Substitutions in an antibody Fv directed at Arp2/3 complex subunit 5

The surface covered by this antibody Fv lies mainly on helices near the C-terminus of its target, actin-related protein 2/3 complex subunit 5 from Basidiomycota, and on a short loop between them. VH sits over the helices, while the third complementarity-determining region of VL (CDR-L3) runs along the loop. All structures here are predicted, and every change in binding is a computational estimate, not a measurement.

Target sequence: MSDNFRSIDIDQFDEDVLDESELIEQDPRSAAEVLSIAKQKAGQVRGFIGQGDTLSALSLVLQEPPYNSDAEEAKLATLQLLLDILNSTRATEITPTLKSLDLLQRDTLMKFLYKGLGKPELGASAVLLNWHEKVSLIRGSFPAS

Starting design: VH: QVQLVQSGAEVKKPGESVKVSCKASGYNFYVSATHWVRQAPGQGLEWMGWILLSLRMRQYNEKFKGRVTITADKSTSTAYMELSSLRSEDTAVYYCARQTLAFDYWGQGTTVTVSS VL: DIQMTQSPSSLSASVGDRVTITCKASQNINKNLAWYQQKPGKAPKLLISSASSLESGVPSRFSGSGSGTDFTLTISSLQPEDFATYFCQQVSYLPYTFGQGTKVEIK

Co-folded model of the target and the binder:
């Protein structure tokens, strides 16, 4: 029996592709600065969610996110803001919202979705998988069937 | 049309392994998560794990850690679930399912019977 | 693991009755709850996602409500084809977990 069946699944998985947030260039901002920015975003995001303005909320959260290695509190706070937005977005609004994001915003969103899926204790697994699929269909060459 | 077609019924002895296949069609298998769920006779549903090829991610229910392996082949759009060291309590119908916000399409199920 | 508790375990009702099934999560799962119908020998069928979103092709007599920990599936006017077992499922936290099921029998 050939072992390539196991190799296809385990040995071919390369986490480097989506682990860029831990290999990203130094963020020149301090951990305290990025935490302060995340807290400032939190107030504005709540306002946008209350208005049903998903695009403005996402645009704010995706703007200059904290990627440095010593800013874990800010990273988690920002990820939580994203999850609040994703949880509050009606299913019919997801694709139109994604089509309004530019390529940098979509790429940043994909990095957050990857990070969130790696933290299932945050309680958004299905929402994250759904948004990931929809972002991937817009970015990729695969039309929805 | 979205379809998930599973391999046929299996009869196994304790200590053996079983490998169930799930061939997907009608959607982008590469970016959609595939889950495995089992149901023992007269019992509820039990989630076993999932795989997502686009992110090279998989996770398992800790109950099955060490005995379950979930794999997939992009070129054939086929997911696999292998359960090793079978016991009589592993007798169940095994399902694959596609996830969007929930499991919107399910395979027809594969009956695995473990008996001596 | 998140425990999902359904009530009742079974019920009998007449065609045309309003049927209510409840599902309680052991912790907050927001609206990340699905309802499934399963007939004997068949795979589960998705009825409702996100607690209240009716799936395409599912009759409008089915509805879902709730957020947080308390959720309800309602069948407004029970039909003969609704004889089945119904499961809730949380999809917030891994492992995903299902309620124990509610068997609906039609008199």
């Amino acid at each position: 029996m050939s072992d390539n069946f196991r190799s296809i699944d385990i040995d071919q998985f390369d986490e480097d592709v989506l682990d860029e947030s831990e290999l990203i260039e130094q963020d020149p901002r301090s951990a305290a600065e990025v935490l302060s920015i995340a807290k400032q975003k939190a107030g504005q995001v709540r306002g946008f969610i209350g208005q049903g303005d998903t695009l403005s909320a996402l645009s704010l959260v995706l703007q200059e996110p904290p990627y440095n290695s010593d800013a874990e509190e800010a990273k988690l706070a920002t990820l939580q803001l994203l999850l609040d937005i994703l949880n509050s977005t009606r299913a019919t609004e997801i694709t139109p919202t994604l089509k309004s994001l530019d390529l940098l915003q979509r790429d940043t969103l994909m990095k957050f979705l990857y990070k969130g899926l790696g933290k299932p204790e945050l309680g958004a697994s299905a929402v994250l998988l759904n948004w990931h699929e929809k972002v991937s269909l817009i970015r990729g060459s695969f039309p929805a069937s | 049309q979205v379809q998930l077609v599973q391999s046929g019924a299996e009869v196994k002895k304790p200590g053996e392994s079983v490998k169930v296949s799930c061939k997907a069609s009608g959607y982008n298998f590469y970016v959609s998560a595939t889950h495995w769920v089992r149901q023992a006779p007269g019992q509820g549903l039990e989630w076993m794990g999932w795989i997502l090829l686009s992110l090279r991610m998989r996770q398992y229910n800790e109950k099955f850690k060490g005995r379950v392996t979930i794999t997939a082949d992009k070129s054939t759009s086929t997911a696999y679930m292998e359960l090793s060291s079978l016991r009589s309590e592993d007798t169940a119908v095994y399902y694959c399912a596609r996830q969007t916000l929930a499991f919107d399409y399910w395979g027809q199920g594969t009956t695995v019977t473990v008996s001596s | 693991d998140i425990q999902m508790t359904q009530s009742p375990s079974s019920l009998s009702a007449s065609v045309g009755d309003r049927v209510t099934i409840t599902c309680k999560a052991s912790q907050n799962i927001n609206k990340n709850l699905a309802w499934y119908q399963q007939k004997p020998g068949k795979a589960p069928k998705l009825l409702i996602s996100s607690a209240s979103s009716l799936e395409s092709g599912v009759p409008s007599r089915f509805s879902g409500s709730g957020s947080g920990t308390d959720f309800t599936l309602t069948i407004s006017s029970l039909q003969p084809e609704d004889f089945a077992t119904y499961f809730c499922q949380q999809v917030s936290y891994l492992p995903y977990t299902f309620g124990q099921g509610t068997k609906v029998e039609i008199k």

Residues are numbered sequentially along each chain, without an antibody numbering scheme. Binder residues are marked VH or VL, and unmarked residues belong to the target. Each mutant is made from and compared with the working design, the best obtained up to that point.

The first mutant is VH Arg58→Leu, in CDR-H2, where the arginine only grazes Ile10 near the target's N-terminus. Interaction with the target is predicted to be disfavoured. The leucine finds no steady contact, and the binder shifts on the target. So marginal a contact hardly explains the loss, although the arginine's charge or its influence on the loop may matter.

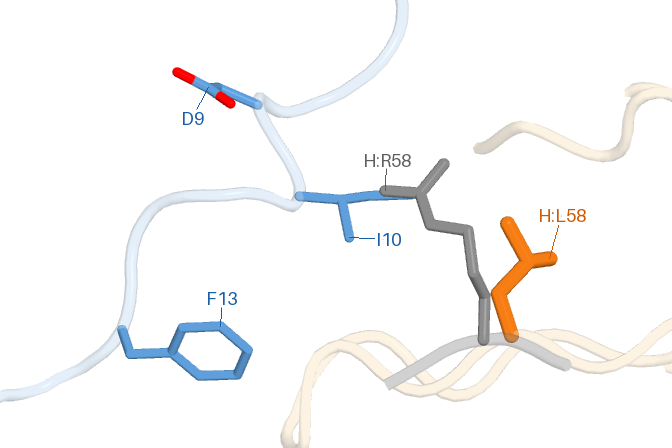
VH Arg58→Leu near Asp9, Ile10 and Phe13, with the old side chain in gray, the new one in orange and target residues in blue. The close-ups each come from a single predicted structure, whose polar contacts are dashed; only those that persist from model to model count as bonds in the text.

VH Leu52→Phe enlarges a CDR-H2 side chain that rests against His132. The computed affinity comes out far behind that of the working design. No reliable pose is obtained, so the new contacts are unknown. A rigid aromatic ring may simply not fit the space that leucine fills beside the helix.

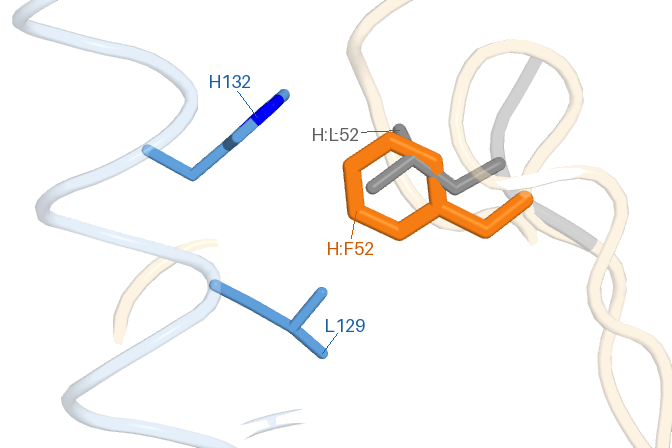
VH Leu52→Phe, shown with Leu129 and His132.

VH Leu55→Ser places a small polar residue where the CDR-H2 leucine lies against Tyr114 and His132. This presumably makes the binder inferior to the working design in predicted binding. Serine still reaches Tyr114 but not His132, and the pose moves, costing both the hydrogen bond from VH Ser54 to His132 and the contact of VH Leu101 with Val127. Nonpolar bulk here probably helps to seat the loop.

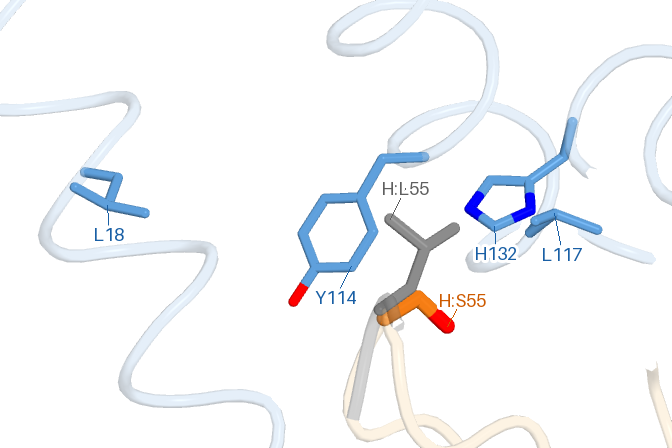
VH Leu55→Ser among Leu18, Tyr114, Leu117 and His132.

In CDR-L1, VL Asn30→Leu replaces an amide that just brushes Asn87. In the model the substitution seems binding-neutral. Leucine touches Asn87 just as lightly, which suggests that the position is too peripheral for its polarity to count.

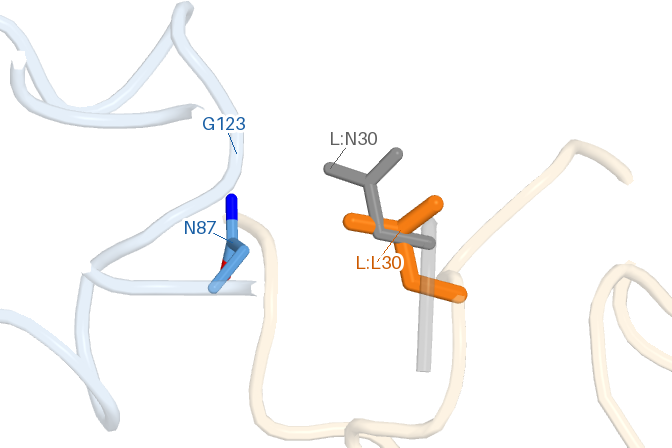
VL Asn30→Leu near Asn87 and Gly123.

VH Leu55→Phe puts an aromatic ring in place of the leucine that contacts Tyr114 and His132. Interaction with the target is predicted to be favoured, and this mutant becomes the working design. Phenylalanine keeps both partners and also reaches Met110, Leu113 and Leu117, while the pose adjusts and VH Gln99 loses touch with Leu129. The ring probably fills a hydrophobic patch that leucine covers only in part, consistent with the order serine, leucine, phenylalanine from weakest to strongest predicted binding.

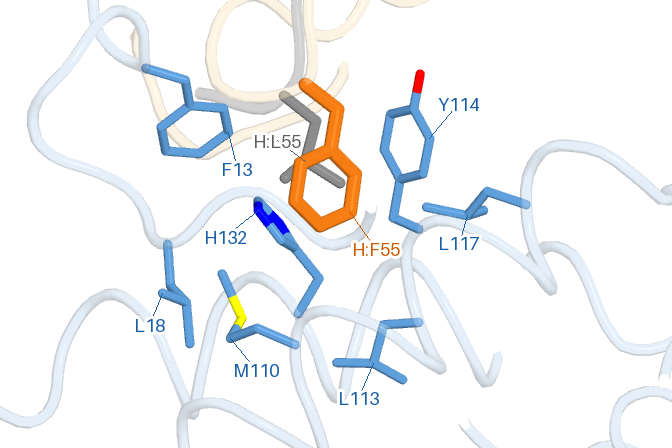
VH Leu55→Phe with Met110, Leu113, Tyr114, Leu117 and His132.

At the neighbouring position, VH Ser54→Tyr replaces a serine that forms a hydrogen bond with His132. Set against the working design, the modelled affinity comes out behind. Tyrosine lies against Met110 and His132 without making that bond. As the binder moves, VH Phe55 loses Leu113, and VH Gln59 loses a hydrogen bond to the backbone of Leu117. The added bulk appears to disturb the way the rest of CDR-H2 sits.

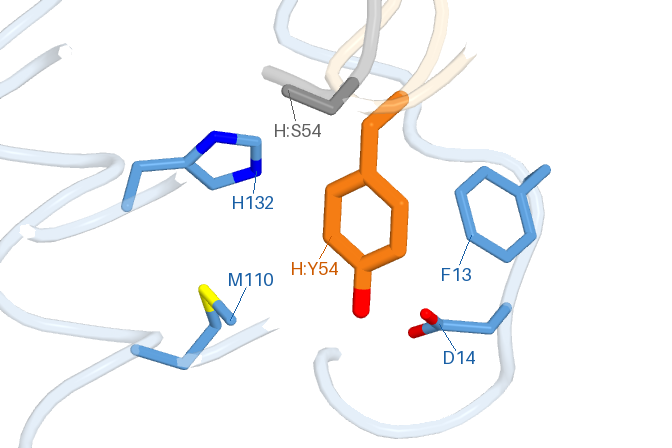
VH Ser54→Tyr with Phe13, Asp14, Met110 and His132.

VH Tyr30→Asn shortens a CDR-H1 residue that has no consistent contact with the target. Predicted binding is on par with the working design, which is retained. Asparagine grazes Phe142, VH Arg56 picks up a contact with Gln12, and the bond from VH Gln59 to Leu117 disappears. These changes are presumably minor or offset one another.

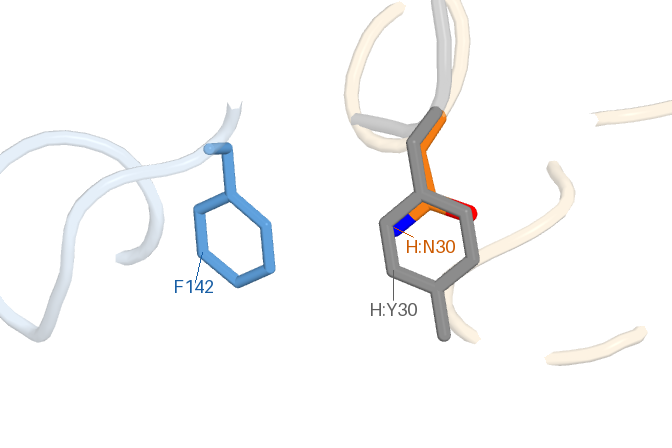
VH Tyr30→Asn near Phe142, with the earlier binder superimposed on the new pose.

VH Arg56→Tyr removes a CDR-H2 charge that, in the working design, forms a salt bridge with Asp11. The substitution seems to leave computed binding unchanged. Tyrosine settles against Ile10 instead. Either the new packing compensates for the salt bridge, or neither contact with this N-terminal segment contributes much.

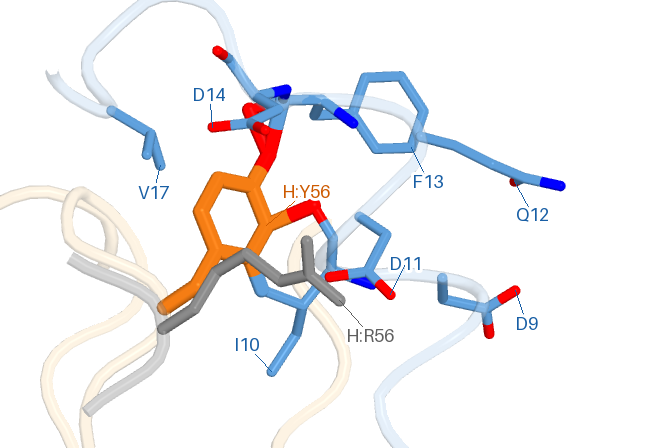
VH Arg56→Tyr beside the target segment that includes Ile10, Asp11, Gln12 and Phe13.

VH Tyr30→Val introduces a small branched hydrophobe in place of the CDR-H1 tyrosine, which has no steady partner. Interaction with the target is expected to be unaffected. Valine finds no partner either, so there is probably little to gain or lose.

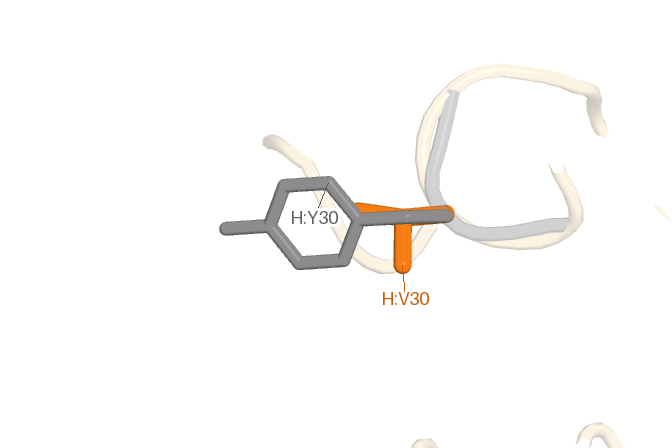
VH Tyr30→Val, with the earlier binder superimposed on the new pose and no target residue close enough to draw.

In CDR-L3, VL Leu94→Tyr alters a residue that sits against Pro120 and Ser125. The predicted affinity falls behind that of the working design. Tyrosine keeps both contacts and adds a hydrogen bond to Ser125, but the pose shifts. VL Tyr96 trades its packing on Ser125 for a hydrogen bond, VL Ser92 loses its main-chain bond to that residue, and VH Gln59 releases Leu117. Accommodating the tyrosine hydroxyl may cost more in existing interactions than it returns.

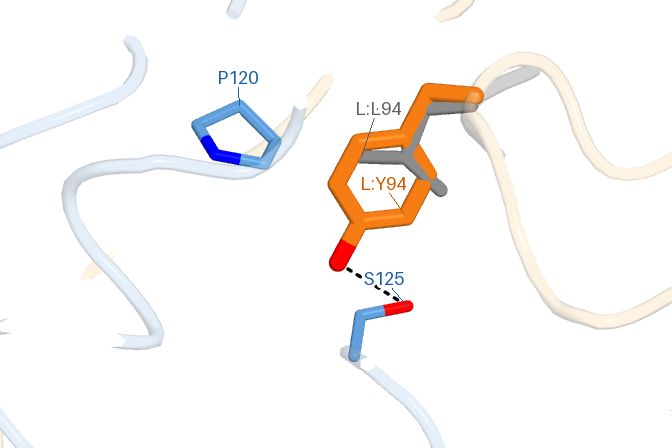
VL Leu94→Tyr at Pro120 and Ser125, with the earlier binder superimposed on the new pose.

VH Ala33→Met lengthens a CDR-H1 side chain whose methyl group touches Leu129. In modelled binding, this makes the binder far inferior to the working design. The complex can no longer be predicted with confidence. Because VH Trp50 also lies against Leu129, the likely explanation is a crowded spot with no room for methionine.

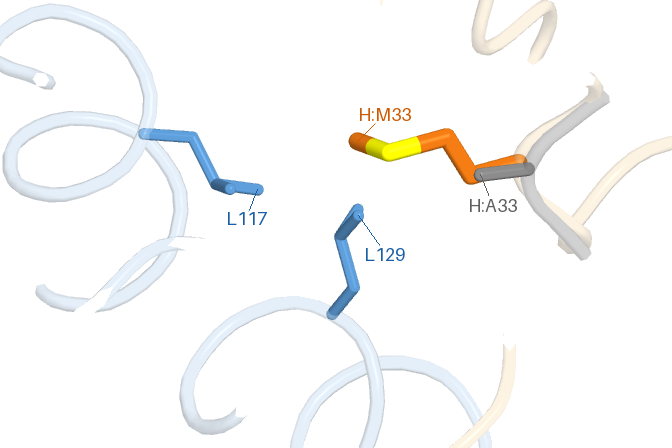
VH Ala33→Met with Leu117 and Leu129, the mutant superimposed on the earlier design's pose.

VH Tyr30→Asp brings a negative charge to the position where tyrosine makes no lasting contact. The substitution seems neutral for predicted binding. The pose moves, yet aspartate also stays free of the target. With aromatic, amide, aliphatic and acidic side chains all faring alike, this position appears to lie outside the functional interface.

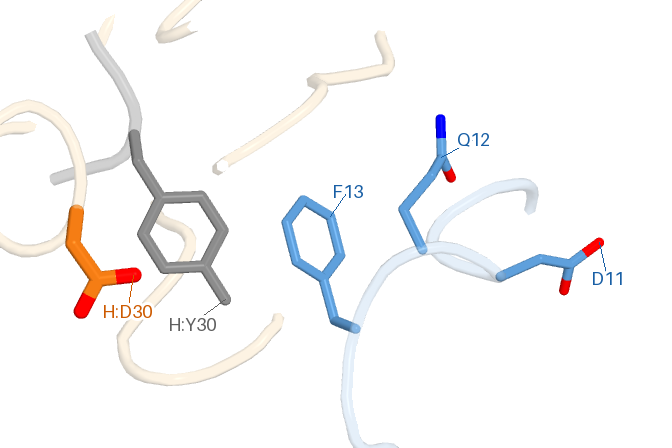
VH Tyr30→Asp, shown with Asp11, Gln12 and Phe13.

VH Ser54→Gln exchanges the serine bonded to His132 for a longer polar residue. Interaction with the target is computed to be disfavoured. Glutamine packs against His132 and forms hydrogen bonds with both it and Ser136, but the binder shifts and VH Gln59 again loses Leu117. That lost bond is unlikely to be the whole cause, since VH Tyr30→Asn loses it without penalty. Taken with the tyrosine result, this suggests that position 54 needs a short side chain, even when a longer one offers more contacts.

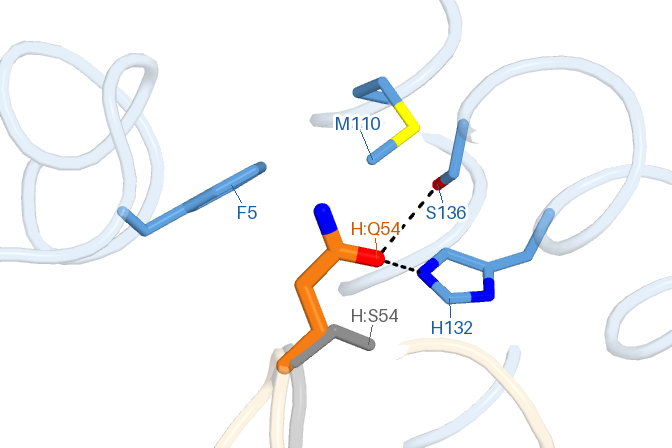
VH Ser54→Gln with Met110, His132 and Ser136, the earlier binder superimposed on the new pose.

VL Ser92→Asn changes a CDR-L3 residue that lies against Gly123 and makes main-chain hydrogen bonds with Ala124 and Ser125. The predicted affinity comes out ahead, and the mutant is carried forward as the working design. With some movement of the pose, asparagine preserves these contacts and adds a side-chain bond to the backbone of Ala124, while its own backbone gains a further bond to Ser125. A loop of such small residues leaves its main chain accessible, which probably suits a compact amide.

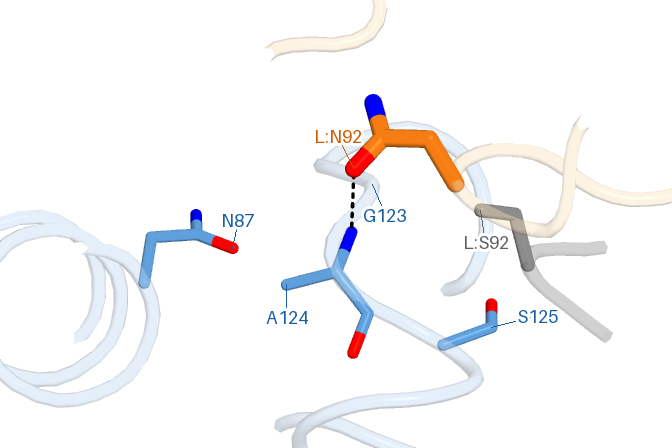
VL Ser92→Asn with Asn87, Gly123, Ala124 and Ser125.

VL Val91→Pro affects the adjacent residue, which both touches Ala126 and pairs with it through a main-chain hydrogen bond. The mutant is predicted to be inferior to the working design. Proline keeps the packing but loses the bond. In the shifted pose, VL Asn92 gives up its hydrogen bonds to Ala124, merely packing there and bonding to the Ala126 backbone instead; VL Tyr96 gains a bond to Ser125, and VL Asn32 loses one to Asn87. Proline lacks an amide hydrogen and restricts backbone geometry, either of which could upset the pairing of the two loops.

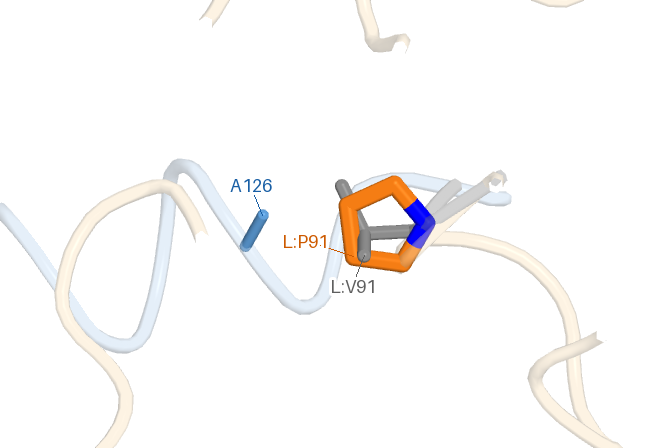
VL Val91→Pro at Ala126, with the earlier binder superimposed on the new pose.

VH Leu52→His sets a polar ring where leucine rests on His132. In the model this seems to hurt binding severely, and no dependable pose emerges. Phenylalanine and histidine differ in polarity but share a flat, rigid ring, so shape is the more plausible problem, though there are no contacts to confirm it.

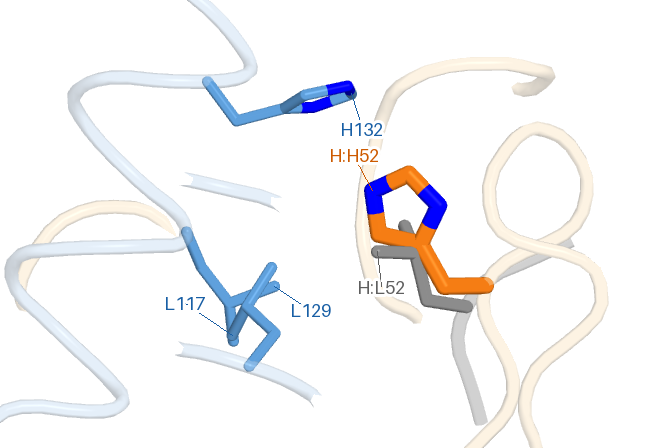
VH Leu52→His with Leu117, Leu129 and His132.

VL Leu94→Phe substitutes a nonpolar ring for the leucine touching Pro120 and Ser125. Interaction with the target is predicted to be essentially unaffected, and the working design stands. Phenylalanine contacts only Ser125. As the pose shifts, the VL Val91 backbone and VL Tyr96 gain hydrogen bonds to Ser125, and VH Gln99 loses Ala126. A ring is thus tolerated without benefit, which points to the hydroxyl as the difficulty with tyrosine, although the two were tested in different working designs.

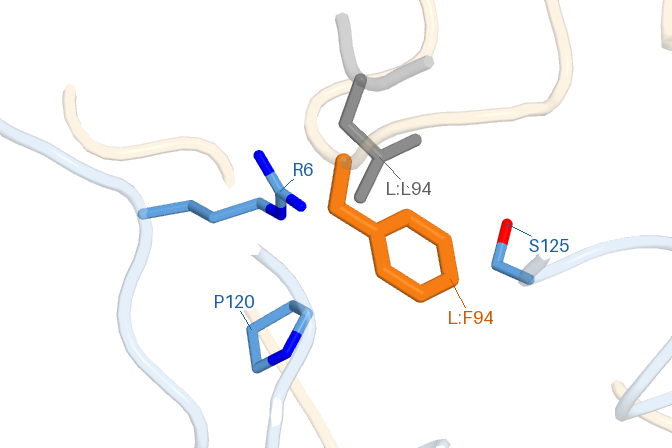
VL Leu94→Phe with Arg6, Pro120 and Ser125.

The best design overall is VH Leu55→Phe/VL Ser92→Asn. It has a confidently modelled interface and is predicted to bind far better than the starting design.

Final design: VH: QVQLVQSGAEVKKPGESVKVSCKASGYNFYVSATHWVRQAPGQGLEWMGWILLSFRMRQYNEKFKGRVTITADKSTSTAYMELSSLRSEDTAVYYCARQTLAFDYWGQGTTVTVSS VL: DIQMTQSPSSLSASVGDRVTITCKASQNINKNLAWYQQKPGKAPKLLISSASSLESGVPSRFSGSGSGTDFTLTISSLQPEDFATYFCQQVNYLPYTFGQGTKVEIK

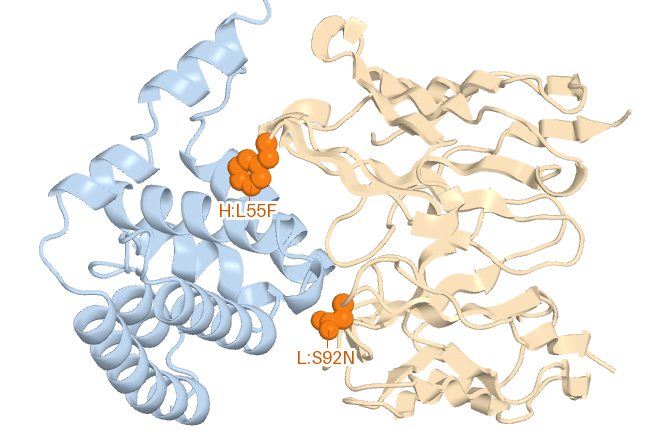
The final complex, with the target in pale blue, the binder in pale orange and the side chains that differ from the start as orange spheres.

On the helices, the predictions favour a large hydrophobic side chain at VH 55, where phenylalanine spans Met110, Leu113, Tyr114, Leu117 and His132. Around it they favour keeping the close fit of the original residues: leucine at VH 52 and a short hydrogen-bonding serine at VH 54 against His132, and alanine at VH 33 against Leu129. Along the stretch from Gly123 to Ala126 they favour backbone recognition, with VL Val91 free to make its main-chain bond, asparagine at VL 92, and a nonpolar leucine or phenylalanine at VL 94. Other contacts, including VH Trp50 with Leu129, VH Met57 with Tyr114 and Leu117, and VH Ser32 with Glu133, persist but are untested.

The predictions weigh most heavily against rings at VH 52 and a long side chain at VH 33. They also disfavour enlarging VH 54, serine at VH 55, leucine at VH 58, proline at VL 91 and tyrosine at VL 94, whereas VH 30, VH 56 and VL 30 accept the substitutions tried. In these models, added contacts pay off when they fill the hydrophobic patch or bond to the exposed loop backbone while leaving neighbouring interactions largely intact.